The target is a bacterial cupin type-2 domain-containing protein: MDHKHSTPTHQALDVAPFGARLSAAHSSVLFKAEDLEVIRVVLRHGQTLPPHRVPGSVSLQCLEGRLEVMIGQTVHELSAKQLIHLPANMPHAVRALEDSSAIATIVLCSA

Our starting binder is a nanobody, numbered sequentially along its chain: QVQLQESGGGLVQAGGSLRLSCAASGTTIEDNAVGWYRQAPGKEREFVATISGDGITRYADSVKGRFTISRDNAKNTVYLQMNSLKPEDTAVYYCAVFILSPDSPWLFNTYWGQGTQVTVSS

The predicted pose of the binder on its target:
Amino acid sequence: MDHKHSTPTHQALDVAPFGARLSAAHSSVLFKAEDLEVIRVVLRHGQTLPPHRVPGSVSLQCLEGRLEVMIGQTVHELSAKQLIHLPANMPHAVRALEDSSAIATIVLCSA
Amino acid sequence: QVQLQESGGGLVQAGGSLRLSCAASGTTIEDNAVGWYRQAPGKEREFVATISGDGITRYADSVKGRFTISRDNAKNTVYLQMNSLKPEDTAVYYCAVFILSPDSPWLFNTYWGQGTQVTVSS
Repeated sequence: MDHKHSTPTHQALDVAPFGARLSAAHSSVLFKAEDLEVIRVVLRHGQTLPPHRVPGSVSLQCLEGRLEVMIGQTVHELSAKQLIHLPANMPHAVRALEDSSAIATIVLCSA
Repeated sequence: QVQLQESGGGLVQAGGSLRLSCAASGTTIEDNAVGWYRQAPGKEREFVATISGDGITRYADSVKGRFTISRDNAKNTVYLQMNSLKPEDTAVYYCAVFILSPDSPWLFNTYWGQGTQVTVSS
């Protein structure tokens, strides 16, 4: 039991940009509830998330760096302080145009 | 254990064609996104092409119209048809499979092959 180092979902989490620490940072699940998951996403320059779809909506908020986001056939650029909605079941992909971190908030659909 | 093995590279004259293959074992490529990346000496590995589990393709601007990604799920193999090759296409080509992490519907574990050399002479 004591080997689990989880952050309870009701505690405030620090999501400030990593800044100089970005080079050593990795993606992680910040928390997961029954209806919502929040992920800190880290992508290195040129790294991609492949085209895929999820059954729930995603809010993607860029915290630092610059991301290319493909939604359907349209390409968008997402810079720090911007967010974009990825609709449920719509294919999307992401490519880091520079080292980046972002917050992805994912609606979890109950079947 | 997921393993990927590329083949089909070699030396080719500019304007020529090559077909790369990537055989997967330890997982199926059906319903997973797969892709090709390349790395020239002294450069970072760069995106070339991907195909999603449901067939959506994406290409780097530098290869659009010349390269075609495809897959054969029965053979558990992904292909890259490279036409109209140029010296700047010279690189080691790597395939990748992106397998959804069991921990999140939005995170992927990426598995890489060992690479195959493509050399395009002028």

The site spans several strands and their neighboring loops. From CDR3, binder Trp106 reaches into a largely hydrophobic pocket that includes target Val41, Leu49, Leu60 and Ile106, and hydrogen bonds to target His52 and His92. Nearby, the target's Pro50 and Pro51 meet side chains from all three CDRs.

All structures and outcomes here are computed predictions rather than measurements. We compare each variant of the binder with the working design, the best so far.

## Position 106

We begin with tryptophan 106 to histidine, and the variant ranks worse. Tryptophan spans the target pocket and bonds to its histidines, whereas this variant cannot be placed reliably. The smaller, more polar ring probably fills the pocket poorly.

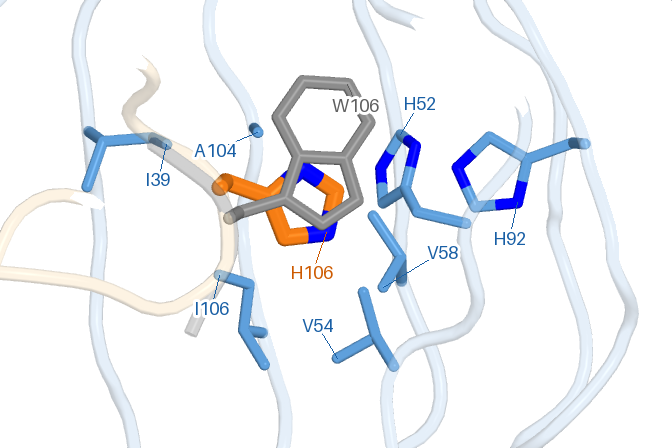
Tryptophan 106 (gray) to histidine (orange), with target residues including His52, His92 and Ile106 in blue. Throughout, dashed lines are the polar contacts of just the one model drawn; some don't hold up in repeat predictions, and the text doesn't count them.

## Position 54

Swapping aspartate 54 to glutamate leaves the ranking about the same. In CDR2, either acid forms a salt bridge with target Arg53. The longer glutamate also rests against that arginine, to no evident benefit, so aspartate stays.

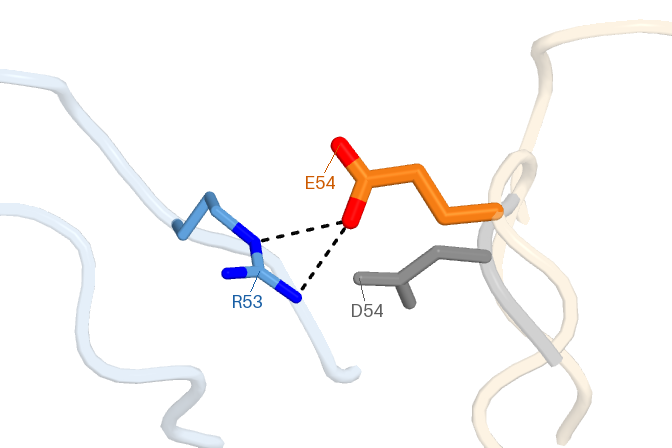
Aspartate 54 to glutamate, beside target Arg53.

## Position 104

The calculation disfavors serine 104 to asparagine. This CDR3 serine hydrogen bonds to target Glu37, and with asparagine the binder's placement becomes uncertain. An amide may be too bulky where a hydroxyl fits.

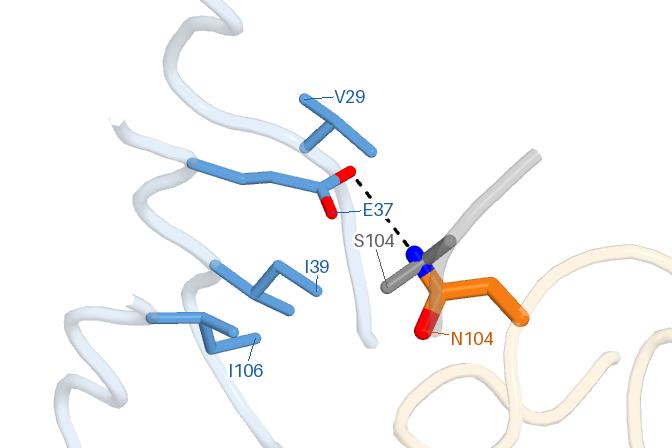
Serine 104 to asparagine, near target Val29, Glu37 and Ile39.

## Positions 52 and 103

Together, serine 52 to asparagine and aspartate 103 to asparagine rank worse. In CDR2, Ser52 lies against target Pro51, while CDR3's Asp103 only grazes target Val29, Lys32 and Glu37. No dependable complex emerges, and we cannot tell which swap is responsible.

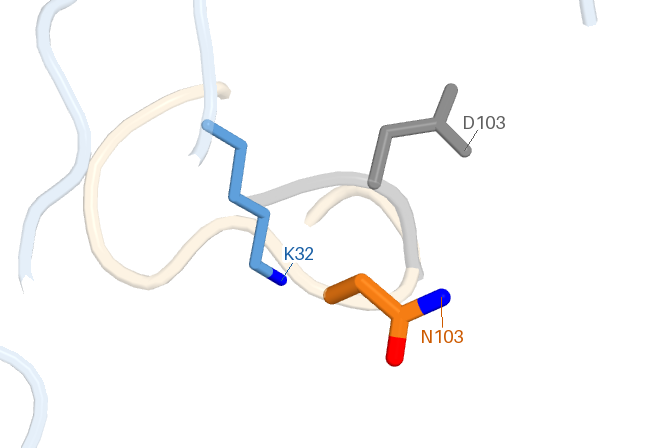
Aspartate 103 to asparagine, beside target Lys32.

## Position 105

Next is proline 105 to histidine, which ranks better. Proline offers nonpolar contact with target Ile106 and Leu108. Histidine keeps the latter and hydrogen bonds to target Glu37 through both backbone and side chain. Proline has no donor for such bonds, which plausibly explains the gain, even though binder Trp106 loses touch with target His52 and Val58. His105 joins the working design.

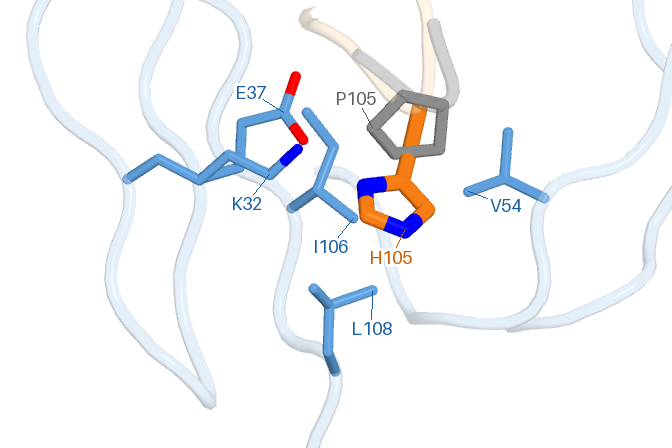
Proline 105 to histidine, near target Glu37, Ile106 and Leu108.

## Positions 33 and 50

Pairing alanine 33 to leucine with threonine 50 to asparagine is disfavored. Position 33 in CDR1 still meets target Pro50, and position 50 in CDR2 still just brushes target Pro51. Elsewhere, binder Tyr37, Asp54 and Ile56 lose their respective links to target Thr48, Arg53 and Pro91, suggesting that added bulk shifts the binder.

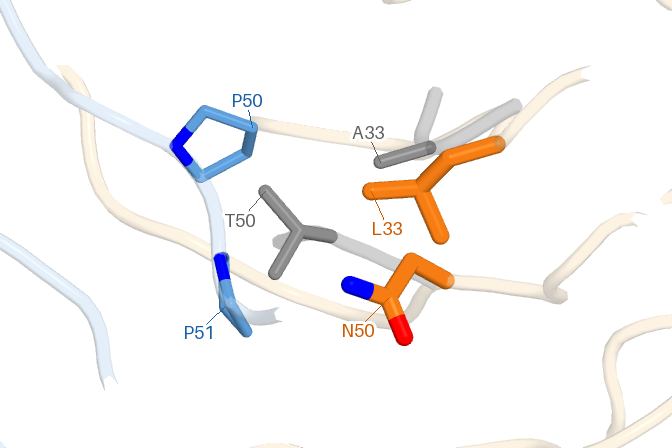
Alanine 33 to leucine and threonine 50 to asparagine, by target Pro50 and Pro51.

## Positions 52 and 98

With serine 52 to lysine and phenylalanine 98 to leucine, the variant ranks far worse. The original residues sit against target Pro51 and Pro50 respectively, and the new contacts cannot be modelled with confidence. Crowding by lysine, loss of the aromatic ring, or both could be responsible.

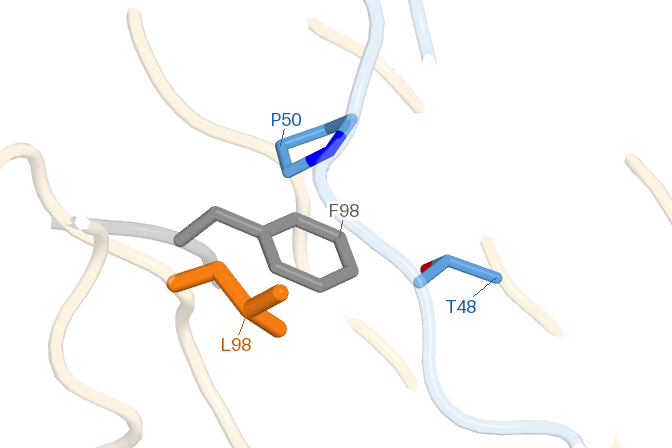
Phenylalanine 98 to leucine, near target Thr48 and Pro50.

## Positions 103 and 107

Aspartate 103 to asparagine, now with leucine 107 to arginine, is strongly disfavored. Binder Asp103 makes only glancing contact, but Leu107 leans on target Ser27 and Ile39. A charge may suit that partly nonpolar patch poorly, though we have no reliable structure and neither swap is tested alone.

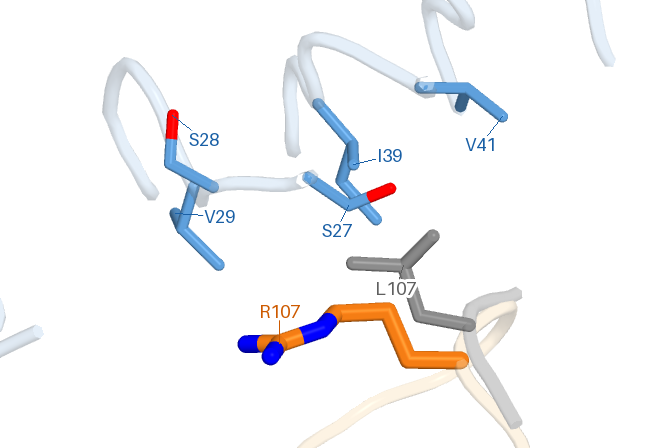
Leucine 107 to arginine, near target Ser27, Val29 and Ile39.

## Position 106, beside His105

We return to tryptophan 106 to histidine, now with His105 present, and it ranks far worse. Tryptophan here touches target Ile39, Val41 and Leu60, among others, and bonds to target His92. Histidine again leaves the placement unresolved, consistent with a pocket that needs a larger ring.

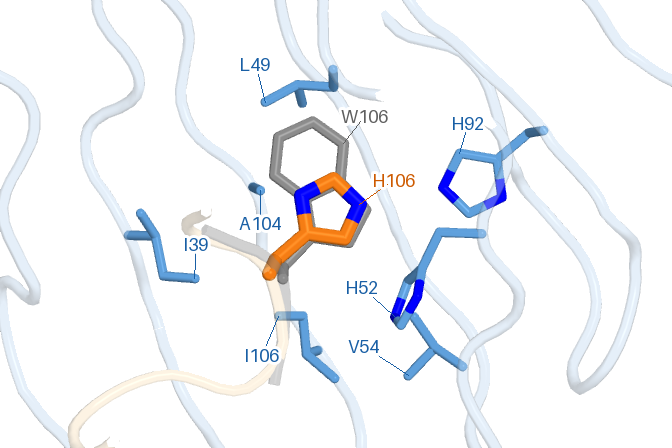
Tryptophan 106 to histidine, among target Ile39, Leu49 and His92.

## Positions 58 and 98

The variant combining arginine 58 to isoleucine and phenylalanine 98 to valine ranks worse. Beforehand, arginine contacts target Met70 and phenylalanine contacts target Pro50. The shorter, branched replacements may not reach as well, but the modelled complex is too uncertain to say.

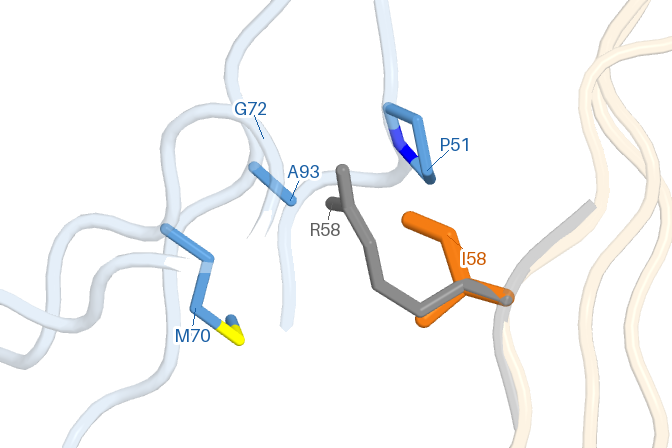
Arginine 58 to isoleucine, laid onto the earlier design's pose, near target Pro51, Met70 and Ala93.

## Position 58

Arginine 58 to tyrosine ranks far better. Where this CDR2 arginine meets only target Met70, tyrosine also lies against target Pro51 and Ala93 and hydrogen bonds to the backbone of target Gly72. A ring tipped with a hydroxyl seems well matched to this nonpolar patch with backbone at its edge. Binder Phe47, Thr50 and Trp106 also gain contact with target Arg95, Pro51 and His52, respectively. We carry Tyr58 forward.

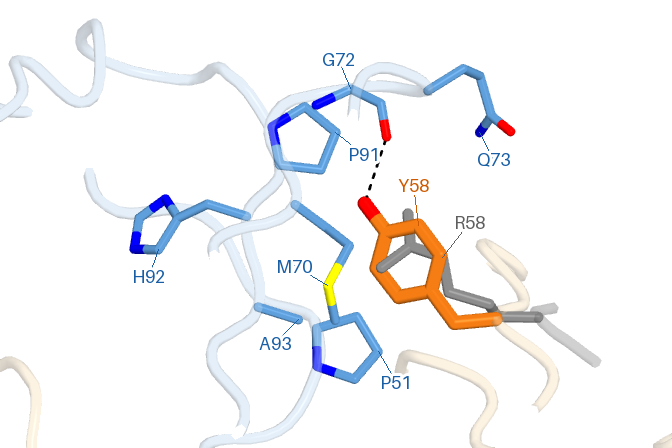
Arginine 58 to tyrosine, among target Pro51, Met70, Gly72 and Ala93.

## Tyrosine at 108

Changing phenylalanine 108 to tyrosine is disfavored. This CDR3 ring keeps target Pro50 and His52 and adds target Leu49, while the binder's framework Phe47 loses target Arg95. Accommodating the hydroxyl may nudge the rest of the interface.

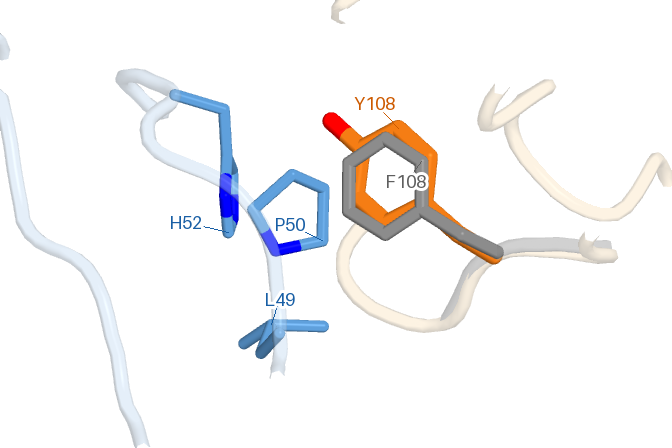
Phenylalanine 108 to tyrosine, beside target Leu49, Pro50 and His52.

## Leucine at 108

Phenylalanine 108 to leucine ranks far worse. Leucine still reaches target Pro50 and His52, and binder Thr50 gains contact with that proline. However, binder Phe47, Tyr58 and Trp106 part from target Arg95, Ala93 and His52, respectively. The flat phenyl ring may help seat these other residues.

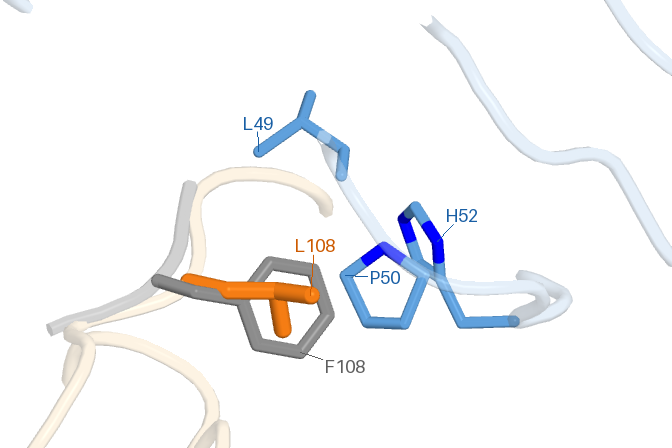
Phenylalanine 108 to leucine, beside target Leu49, Pro50 and His52.

## Positions 107 and 108

The calculation strongly disfavors leucine 107 to aspartate combined with phenylalanine 108 to leucine. Binder Leu107 covers target Ser27, Ser28 and Ile39, and Phe108 covers target Pro50 and His52, but the variant finds no convincing placement. The swap at 108 is already costly alone, so aspartate's share is unclear.

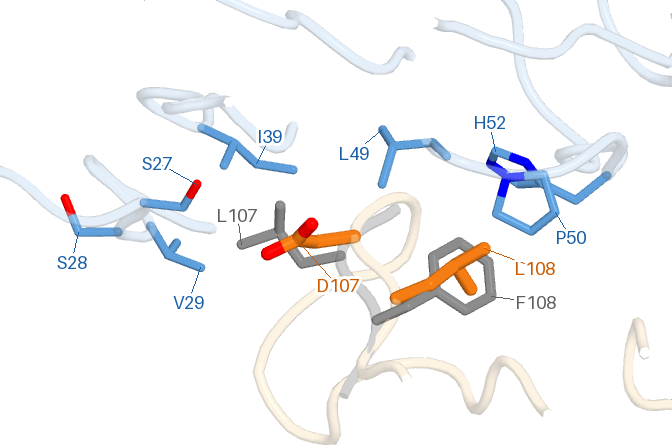
Leucine 107 to aspartate and phenylalanine 108 to leucine, near target Ser27, Ile39, Pro50 and His52.

## Positions 106 and 110

Tryptophan 106 to tyrosine, together with threonine 110 to glutamate, is favored. Tyrosine keeps most pocket contacts and the bond to target His92, trading target Leu60 for Val54. Glutamate hydrogen bonds to target Gln47, where the shorter threonine has no steady partner. Binder Tyr58 adds a bond to the backbone of target Met70 and contact with target Gly72, while binder His105 reaches target Pro55. Either swap could drive the gain, and both enter the working design.

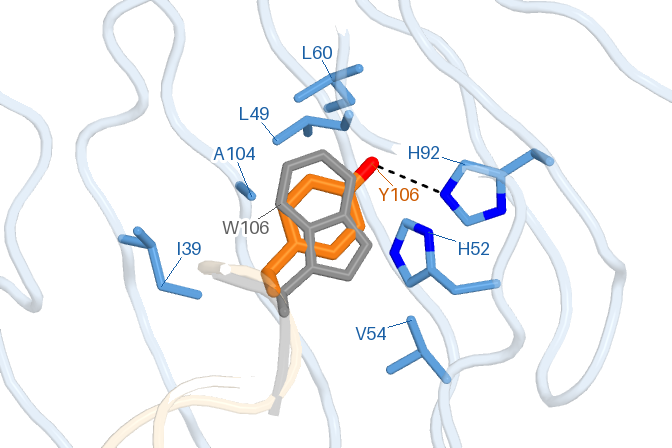
Tryptophan 106 to tyrosine, among target His52, Val54, Leu60 and His92.

## Position 52

On its own, serine 52 to valine ranks far worse. Valine still touches target Pro51, but binder Phe47 loses target Thr48 and Arg95, and binder Ile56 loses target Pro91. Space may be tight here, which would also fit the earlier asparagine and lysine variants.

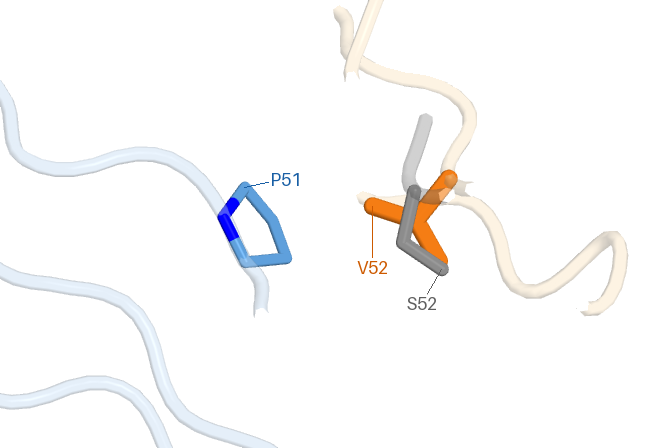
Serine 52 to valine, beside target Pro51.

## Positions 50 and 56

When we swap threonine 50 to isoleucine and isoleucine 56 to tyrosine, the variant ranks worse. These CDR2 positions retain target Pro51 and Pro91, respectively. Isoleucine adds target Pro50, and tyrosine both touches and hydrogen bonds to target Arg53. The contacts do not explain the decline.

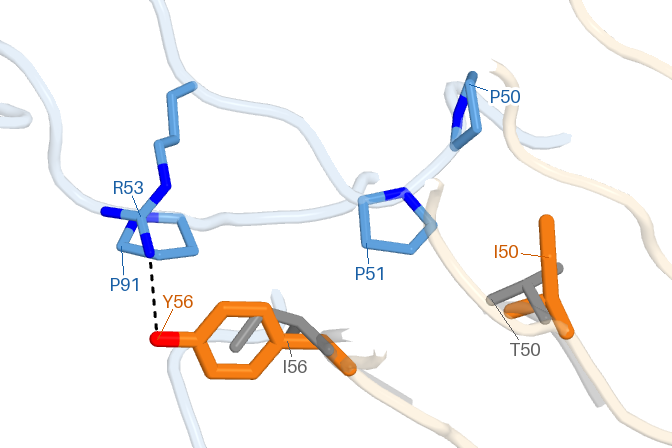
Threonine 50 to isoleucine and isoleucine 56 to tyrosine, near target Pro50, Pro51, Arg53 and Pro91.

## Position 98

Phenylalanine 98 to isoleucine is strongly disfavored. Either side chain meets target Pro50, while binder Ile56 gains target Pro51 and binder Tyr58 loses its packing against target Gly72. These small shifts hardly explain so large a drop, though aromatic rings often stack well on proline.

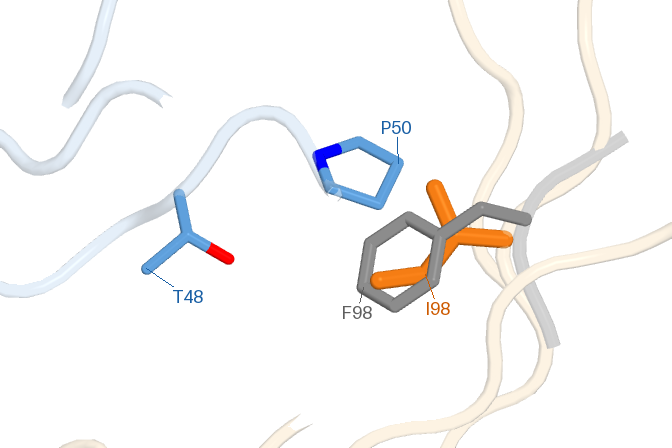
Phenylalanine 98 to isoleucine, near target Thr48 and Pro50.

## What this target wants

The best design carries proline 105 to histidine, arginine 58 to tyrosine, tryptophan 106 to tyrosine and threonine 110 to glutamate. It ranks far better than the start, with a confidently predicted interface.

Its sequence is: QVQLQESGGGLVQAGGSLRLSCAASGTTIEDNAVGWYRQAPGKEREFVATISGDGITYYADSVKGRFTISRDNAKNTVYLQMNSLKPEDTAVYYCAVFILSPDSHYLFNEYWGQGTQVTVSS

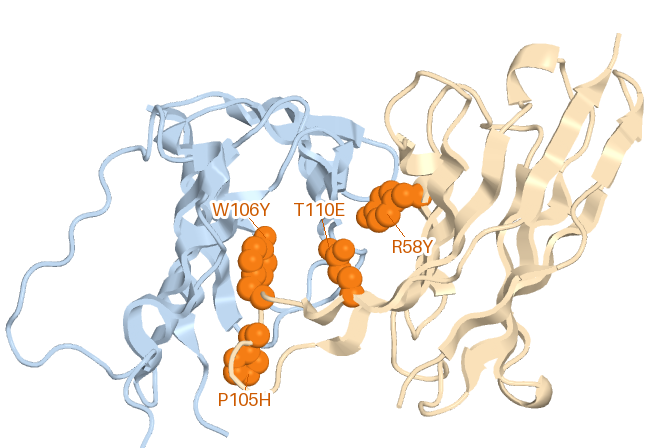
The final complex, with the target pale blue, the binder pale orange and side chains that differ from the start as orange spheres.

The predictions favor a large aromatic at binder position 106 that occupies the pocket and bonds to target His92. They favor tyrosine at 58, combining nonpolar contact with bonds to the target backbone, and serine at 104 and histidine at 105 to engage target Glu37. Around the target's Pro50 and Pro51, they prefer phenylalanines at binder positions 98 and 108 and a small serine at 52.

In support, the favored binder has leucine at 107 against target Ile39 and an acid of either length at 54 for target Arg53. Glutamate at 110 reaches target Gln47, though it is tested only alongside tyrosine at 106.

The swaps to avoid, by these predictions, are histidine at 106, added bulk at 52 or 104, and replacement of either phenylalanine, even when the new side chain keeps the same local contacts.